Interviewer: The target is septicolysin from Acetobacter: MKLAEALVLRGDLQKRQGQLHARIKRNTLVQEGEHPAEDPNALLTQYEESALELRTLICAINHTNAHTPFESGTMTDALAERDRLRALVSVVQDIASAATVTRAAQTRSEIRFVPTMNVAALQKKADKLSRDLRDLDVKIQSANWTVDLMTL

The starting minibinder is: SEEEEIRRIMERTFRYLLEMVKDAIEAKRKKKPSKKVEEAAEELKKLENTPASAEALDEAQKVFDALQE

Modelled complex:
Amino acid sequence: MKLAEALVLRGDLQKRQGQLHARIKRNTLVQEGEHPAEDPNALLTQYEESALELRTLICAINHTNAHTPFESGTMTDALAERDRLRALVSVVQDIASAATVTRAAQTRSEIRFVPTMNVAALQKKADKLSRDLRDLDVKIQSANWTVDLMTL
Amino acid sequence: SEEEEIRRIMERTFRYLLEMVKDAIEAKRKKKPSKKVEEAAEELKKLENTPASAEALDEAQKVFDALQE
Repeated sequence: MKLAEALVLRGDLQKRQGQLHARIKRNTLVQEGEHPAEDPNALLTQYEESALELRTLICAINHTNAHTPFESGTMTDALAERDRLRALVSVVQDIASAATVTRAAQTRSEIRFVPTMNVAALQKKADKLSRDLRDLDVKIQSANWTVDLMTL
Repeated sequence: SEEEEIRRIMERTFRYLLEMVKDAIEAKRKKKPSKKVEEAAEELKKLENTPASAEALDEAQKVFDALQE
């Protein structure tokens, strides 16, 4: 299967685990003299089995990412760079928002607030980072559909 | 083999997702019967006869999400 197909499967397996977890919790307590709608011990066994399945799948995905060349490194390096860019876009946008002086803040106080950072420059930085993130993410998604999952 | 194991994981996960869709359809039929719910039931019927694949999982997921509003 393709690496992208394994990533889809991982997401759905995690969703299955979330549903099993919720079903267990709904069945842990009942009114005196009643029975649970489902056996929570049997559901827990299914959850434990799915945890081993998820481990197997994660190991295969991580192994594939670590051994797949991507630009000057591996897919693992590319995923870390994507995470770096996502974090920076988020933080720079938040800083630009925080540095924006509002009319309400100025008129409510006798103390004037002035920016210590250039908001326009921050916005340009965020725009550059966002373009770099999109460009990288397109390449990662293309590689996910091209690369076969490595299995032992 | 690990390849066979991962294929079985895909099959089990797909069948569980179809059971989730089935349960959601039954719940919606009781509360608010609609043409949309019956369209989802027809799609479930098709998927029940479809081999497990990433495409089939994605389609089943779309049906489930549509039922959750």

Designer: Every structure and outcome here is a model's prediction, not an experimental result.

Interviewer: In the first round, what does Q61R do to the interaction? Binder Gln61, on helix 3, rests against target Lys15.

Designer: It loosens the predicted interaction greatly. No reliable pose emerges, perhaps because a long, positive arginine suits that lysine poorly.

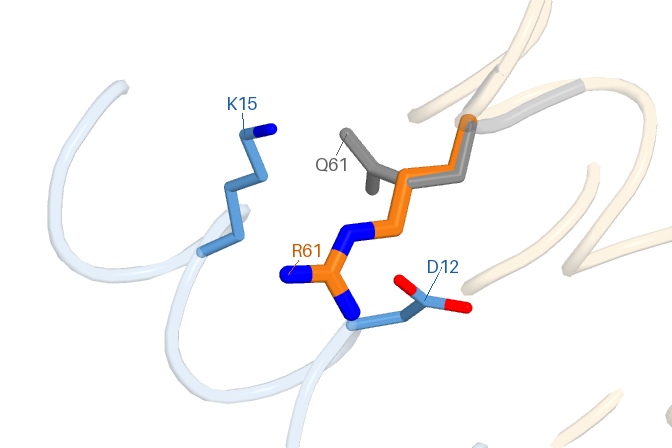
Q61R overlaid on the earlier pose near target Asp12 and Lys15, with the old side chain gray, the new orange and target residues blue. Throughout, dashed lines are the polar contacts of just the one model drawn; the description keeps to bonds found in a majority of the models.

Interviewer: Does R7K/R12P/Y16F sacrifice binding strength? On binder helix 1, Arg7 has no steady partner, Arg12 forms a salt bridge with target Glu53, and Tyr16 touches target Arg16, Gln19 and Leu20 while hydrogen-bonding to Arg23.

Designer: Yes, predicted strength falls sharply, leaving no dependable pose. Proline probably disrupts the helix, though its effect isn't isolated.

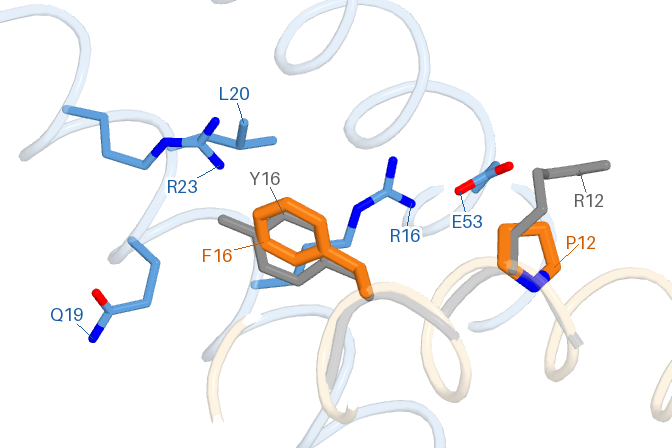
Y16F and R12P overlaid on the earlier pose near target Arg16, Arg23 and Glu53.

Interviewer: Is E3W/M20E/F64P harmful or helpful? Binder Glu3, Met20 and Phe64 touch target Thr151, Gln19 and Lys15, respectively.

Designer: Very harmful to the modelled complex. The binder cannot be placed confidently, and a proline within a helix is again a suspect.

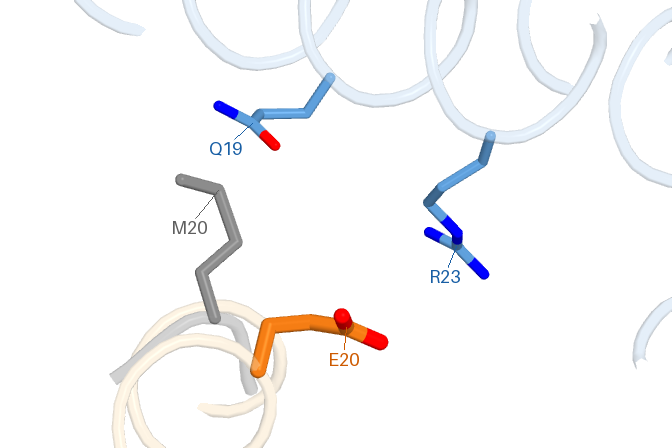
M20E overlaid on the earlier pose near target Gln19 and Arg23.

Interviewer: With Y16F alone, is the complex more or less stable? It removes the hydroxyl from the binder tyrosine that bonds to target Arg23.

Designer: More stable, as predicted, so this becomes the incumbent. The hydrogen bond goes, as does binder Asp65's salt bridge to target Lys15, but the ring still lies against target Arg16, Gln19 and Leu20. Their hydrocarbon portions may prefer a nonpolar partner.

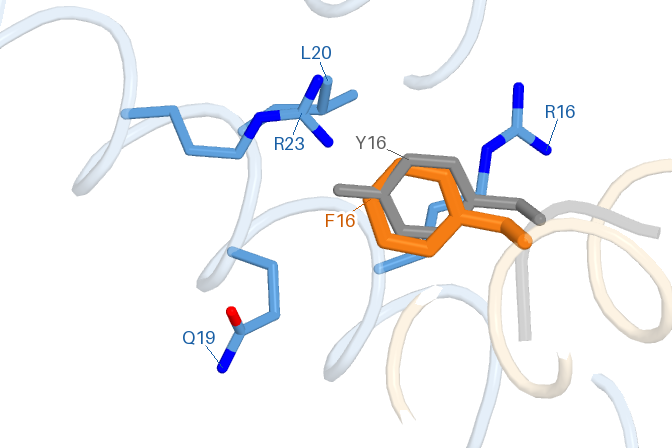
Y16F beside target Arg16, Gln19, Leu20 and Arg23.

Interviewer: Is E2D/L57N/Q61F tighter, looser or the same? Binder Glu2 touches target Thr151 and bonds to Leu152's backbone. Binder Leu57 covers target Val8, Leu9 and Asp12, while binder Gln61 bonds to target Lys15.

Designer: Much looser, by prediction. Binder Asp2 keeps its position's contacts and Phe61 meets target Asp12 and Lys15, but binder Asn57 only grazes the surface. Losing leucine's nonpolar packing may contribute.

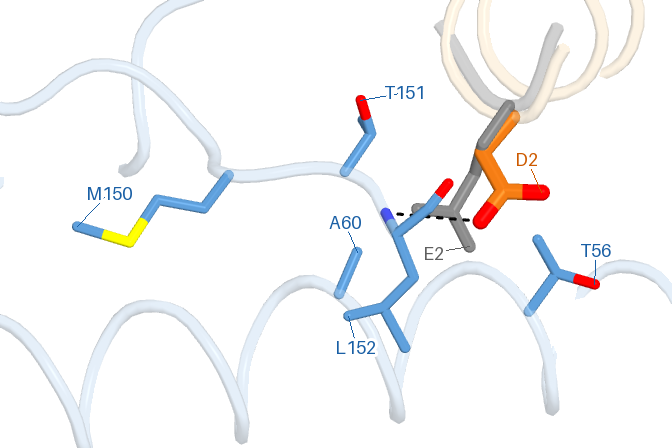
E2D beside target Thr151 and Leu152.

Interviewer: What does E2T/L17W/M20E do? Binder Glu2 holds the target's tail, Leu17 brushes target Asp12, and Met20 touches target Gln19.

Designer: Nothing notable; the predicted interaction holds and the incumbent stays. Binder Thr2 keeps the tail contacts, Trp17 reaches target Asp12, Lys15, Arg16 and Gln19, and binder Glu20 pairs with target Arg23. Packing lost at binder Leu57 and Gln61 may offset those gains.

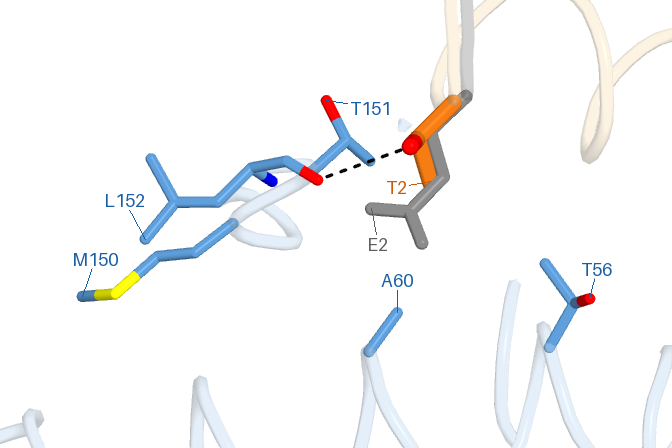
E2T beside target Thr151 and Leu152.

Interviewer: Does E5Q/F16D/L57H cost strength? Binder Glu5 bonds to target Thr56, while Phe16 and Leu57 of the binder cover patches around target Leu20 and Leu9.

Designer: Yes, a large loss is predicted, with no trustworthy pose. Making two nonpolar contact residues polar is a plausible cause.

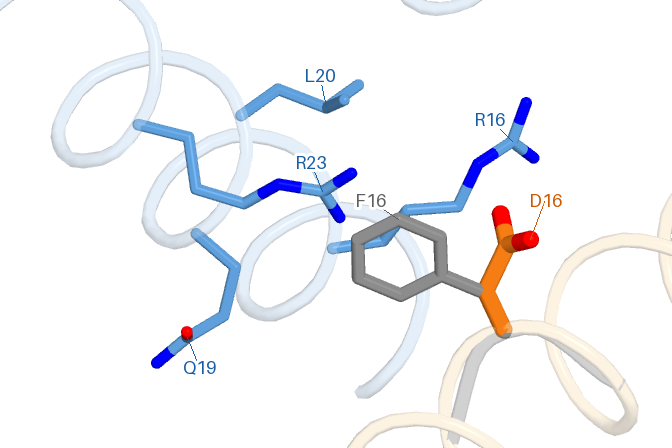
F16D overlaid on the earlier pose near target Arg16, Gln19 and Leu20.

Interviewer: Does D23M help or harm? Binder Asp23, on helix 1, has no consistent target contact.

Designer: It badly harms predicted binding, and the pose becomes uncertain. The contacts don't explain why.

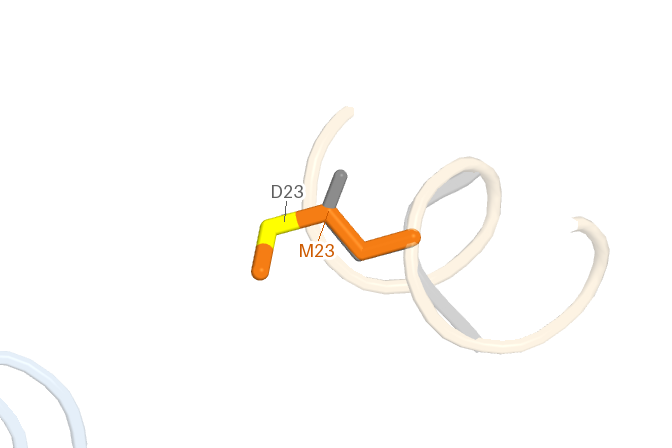
D23M overlaid on the earlier pose, with no target residue close enough to draw.

Interviewer: Would M10L/L17F/Q61S make the complex more or less stable? Binder Met10 touches target Met1 and Leu9, binder Leu17 skims target Asp12, and binder Gln61 bonds to target Lys15.

Designer: Far more stable in the prediction, so all three join Y16F in the incumbent. Binder Leu10 retains target Leu9, binder Phe17 lies across target Asp12, Lys15 and Arg16, and binder Ser61 hydrogen-bonds to target Asp12. A broad ring and a small hydrogen-bond donor may complement each other here, but no single edit can be credited.

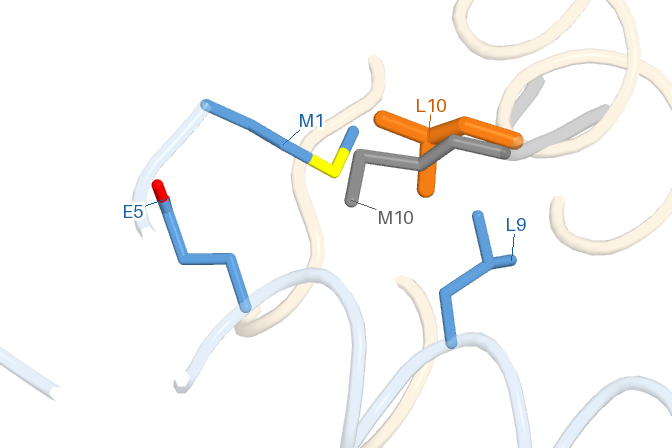
M10L beside target Met1, Glu5 and Leu9.

Interviewer: What is the verdict on E2I? Binder Glu2 still touches target Thr151 and bonds to Leu152's backbone.

Designer: About the same predicted binding, so it isn't kept. Isoleucine touches target Thr151 without the hydrogen bond, suggesting that bond is dispensable.

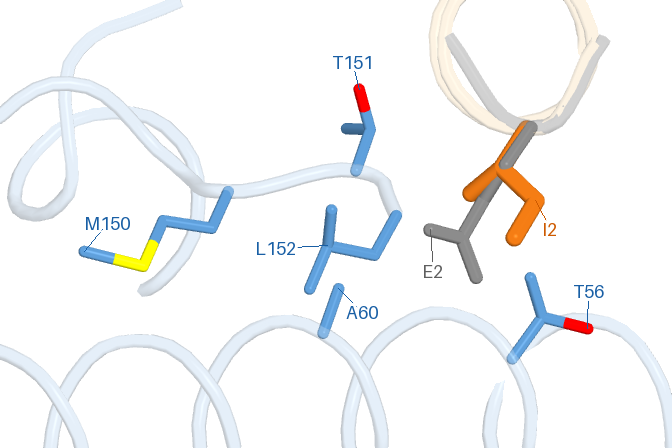
E2I beside target Thr151 and Leu152.

Interviewer: How does I9T/F17S/A54L affect the interaction? Binder Ile9 touches target Leu9 and Glu53, binder Phe17 covers the patch around target Lys15, and binder Ala54 meets target Glu5 and Val8.

Designer: It loosens the modelled interaction severely. Binder Ser17 has no steady contact, although Thr9 bonds to target Glu53 and Leu54 touches target Glu5 and Leu9. Losing the ring may matter, as may the added bulk at 54.

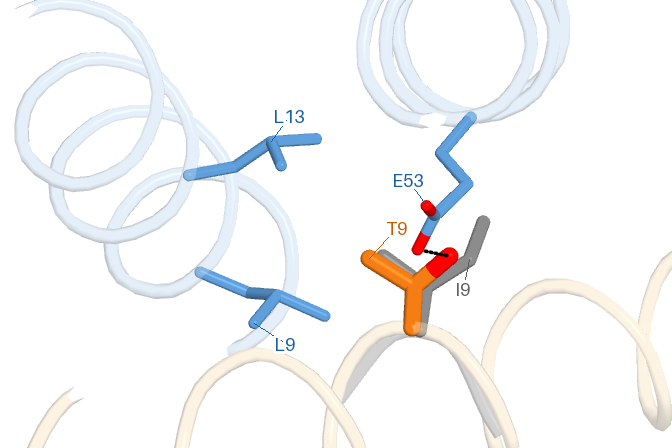
I9T beside target Leu9, Leu13 and Glu53.

Interviewer: Does E2Q sacrifice strength by removing the charge from the binder's contact with target Thr151 and Leu152?

Designer: No, predicted strength is preserved, and the incumbent stands. Glutamine makes the same contacts, so the charge seems unnecessary.

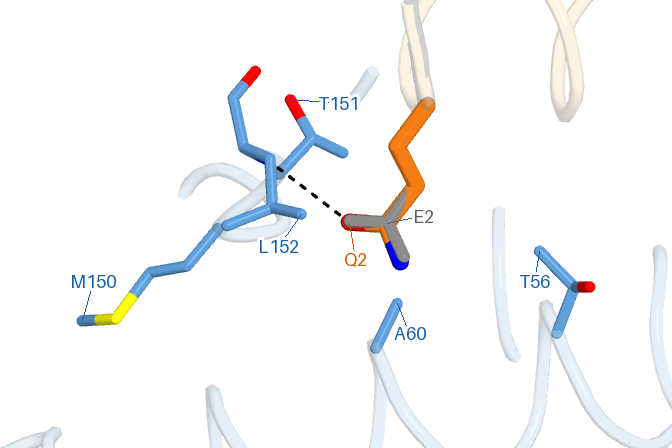
E2Q beside target Thr151 and Leu152.

Interviewer: Is F64L harmful or helpful? Binder Phe64 now rests on target Gln19.

Designer: Roughly neutral in the model, and not carried forward. Leucine keeps that contact, and binder Gln68 gains a hydrogen bond to the same residue. A ring appears optional here.

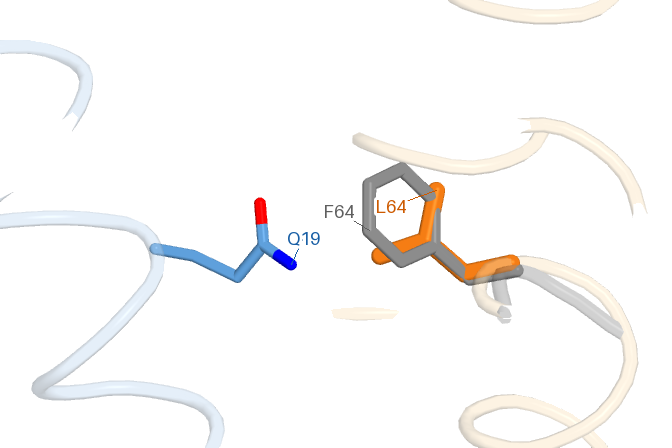
F64L beside target Gln19.

Interviewer: Is the complex more or less stable with E2Q/F17M/L57I? Binder Glu2 holds the target's tail, Phe17 spans target Asp12, Lys15 and Arg16, and binder Leu57 touches target Leu9 and Asp12.

Designer: Far less stable, as computed. The tail contacts persist, but binder Met17 keeps only target Lys15, and binder Ile57 only target Asp12. Since E2Q alone is neutral, the other two probably fit poorly, singly or together, despite being nonpolar.

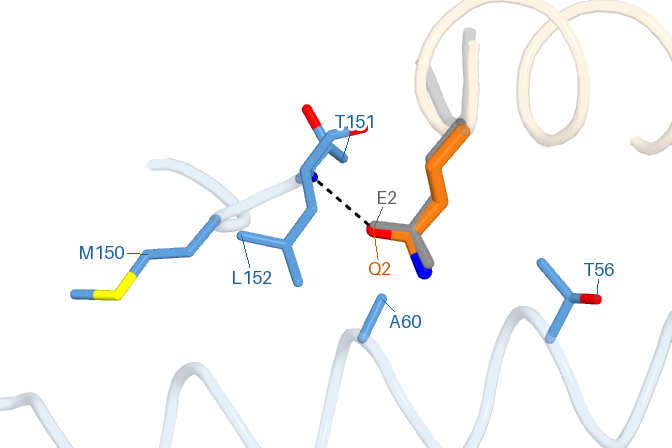
E2Q near target Met150, Thr151 and Leu152.

Interviewer: Is binding tighter, looser or the same with S61N? Binder Ser61 hydrogen-bonds to target Asp12.

Designer: Looser, the model predicts. Asparagine bonds to both target Asp12 and Lys15, yet binder Leu57 and Asp58 lose target Leu9 and Val8, respectively. The larger side chain may nudge helix 3 out of place.

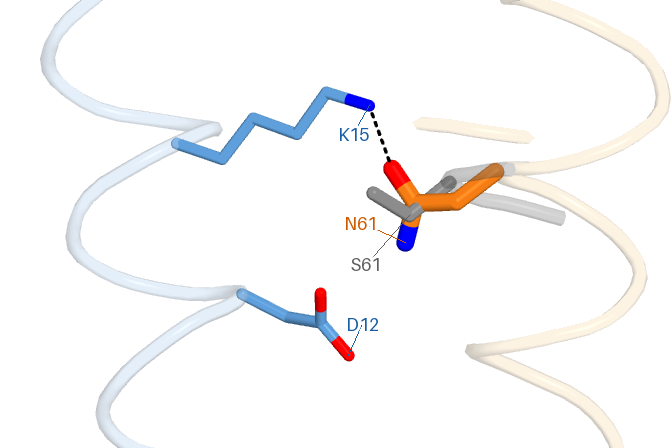
S61N beside target Asp12 and Lys15.

Interviewer: What does T13L do? Binder Thr13, on helix 1, touches target Asp12 and Arg16, hydrogen-bonding to the latter.

Designer: It greatly loosens the predicted interaction. Leucine adds contact with target Leu13 but loses the hydrogen bond, and binder Met20 leaves target Arg23. This charged spot seems to favor a small polar residue.

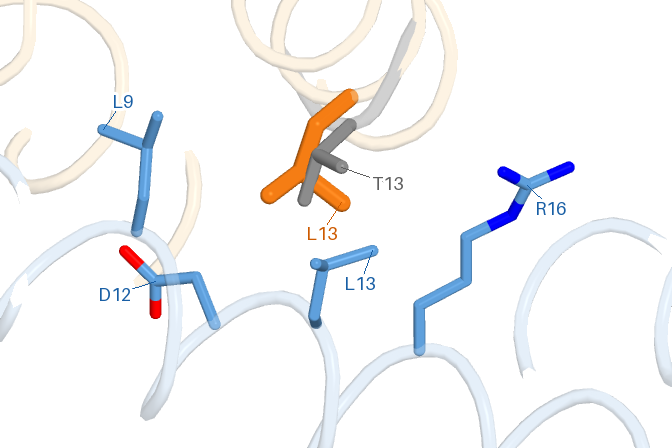
T13L beside target Leu9, Asp12, Leu13 and Arg16.

Interviewer: Does E3A/L57V/S61K give up strength? Binder Glu3 touches target Thr151, binder Leu57 covers target Leu9 and Asp12, and binder Ser61 bonds to that aspartate.

Designer: Yes, a great deal of predicted strength. Binder Ala3 keeps its contact, but Val57 misses target Leu9. Binder Lys61 forms a salt bridge with target Asp12 while sitting near target Lys15, so repulsion and lost packing may outweigh the new pairing.

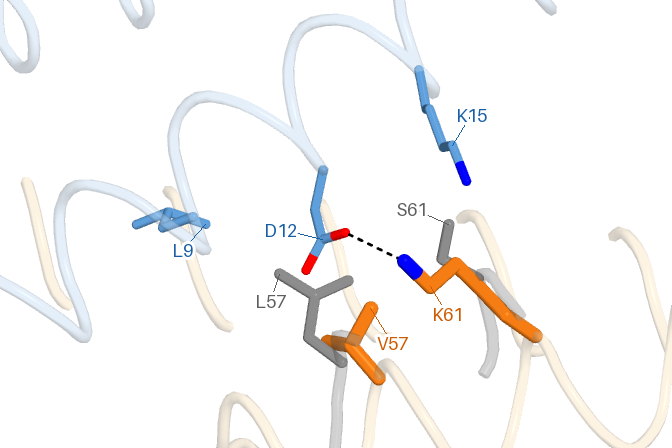
S61K and L57V beside target Leu9, Asp12 and Lys15.

Interviewer: Does E3T help or harm, where binder Glu3 leans on target Thr151?

Designer: Neither; predicted binding is about level, and the incumbent remains. Threonine hydrogen-bonds to that residue instead, apparently an even trade.

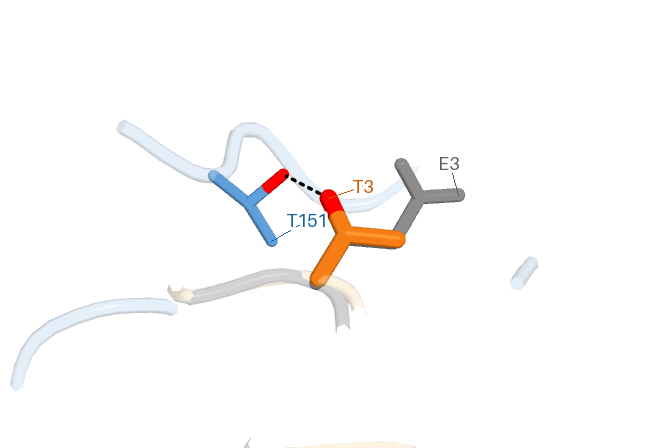
E3T beside target Thr151.

Interviewer: Which design is best overall?

Designer: The one carrying M10L/Y16F/L17F/Q61S, predicted to bind far better than the start, with a confidently modelled interface: SEEEEIRRILERTFRFFLEMVKDAIEAKRKKKPSKKVEEAAEELKKLENTPASAEALDEASKVFDALQE

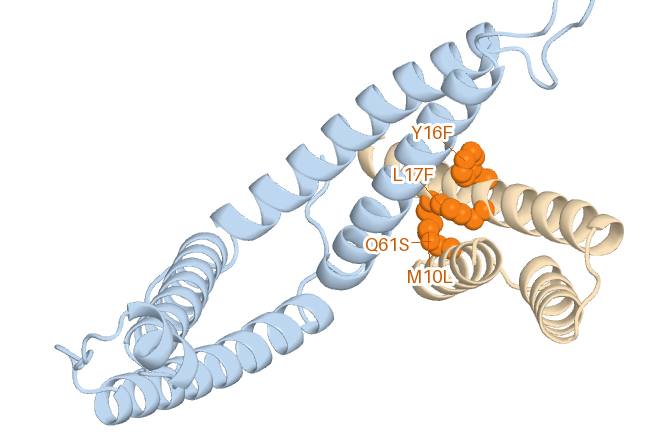
The whole final complex, with the target pale blue, the binder pale orange and side chains changed from the start as orange spheres.

Interviewer: What does this target want from a binder?

Designer: On binder helix 1, the predictions favor phenylalanines at 16 and 17, lying along the target helix from Asp12 to Leu20. Nonpolar binder residues Ile9, Leu10 and Leu57 gather around target Leu9. Every variant replacing binder Leu57 fares much worse, though always alongside other edits. Small hydrogen-bonding side chains are favored at binder Thr13 and Ser61, facing target Arg16 and Asp12, while binder positions 2, 3 and 64 tolerate some change.

The predictions argue against larger residues at binder positions 13 and 61 and against methionine at 23. Less directly, they also disfavor helical prolines and losing either ring at 16 or 17. An extra hydrogen bond or salt bridge brings no predicted gain in the variants that give up packing on target Leu9.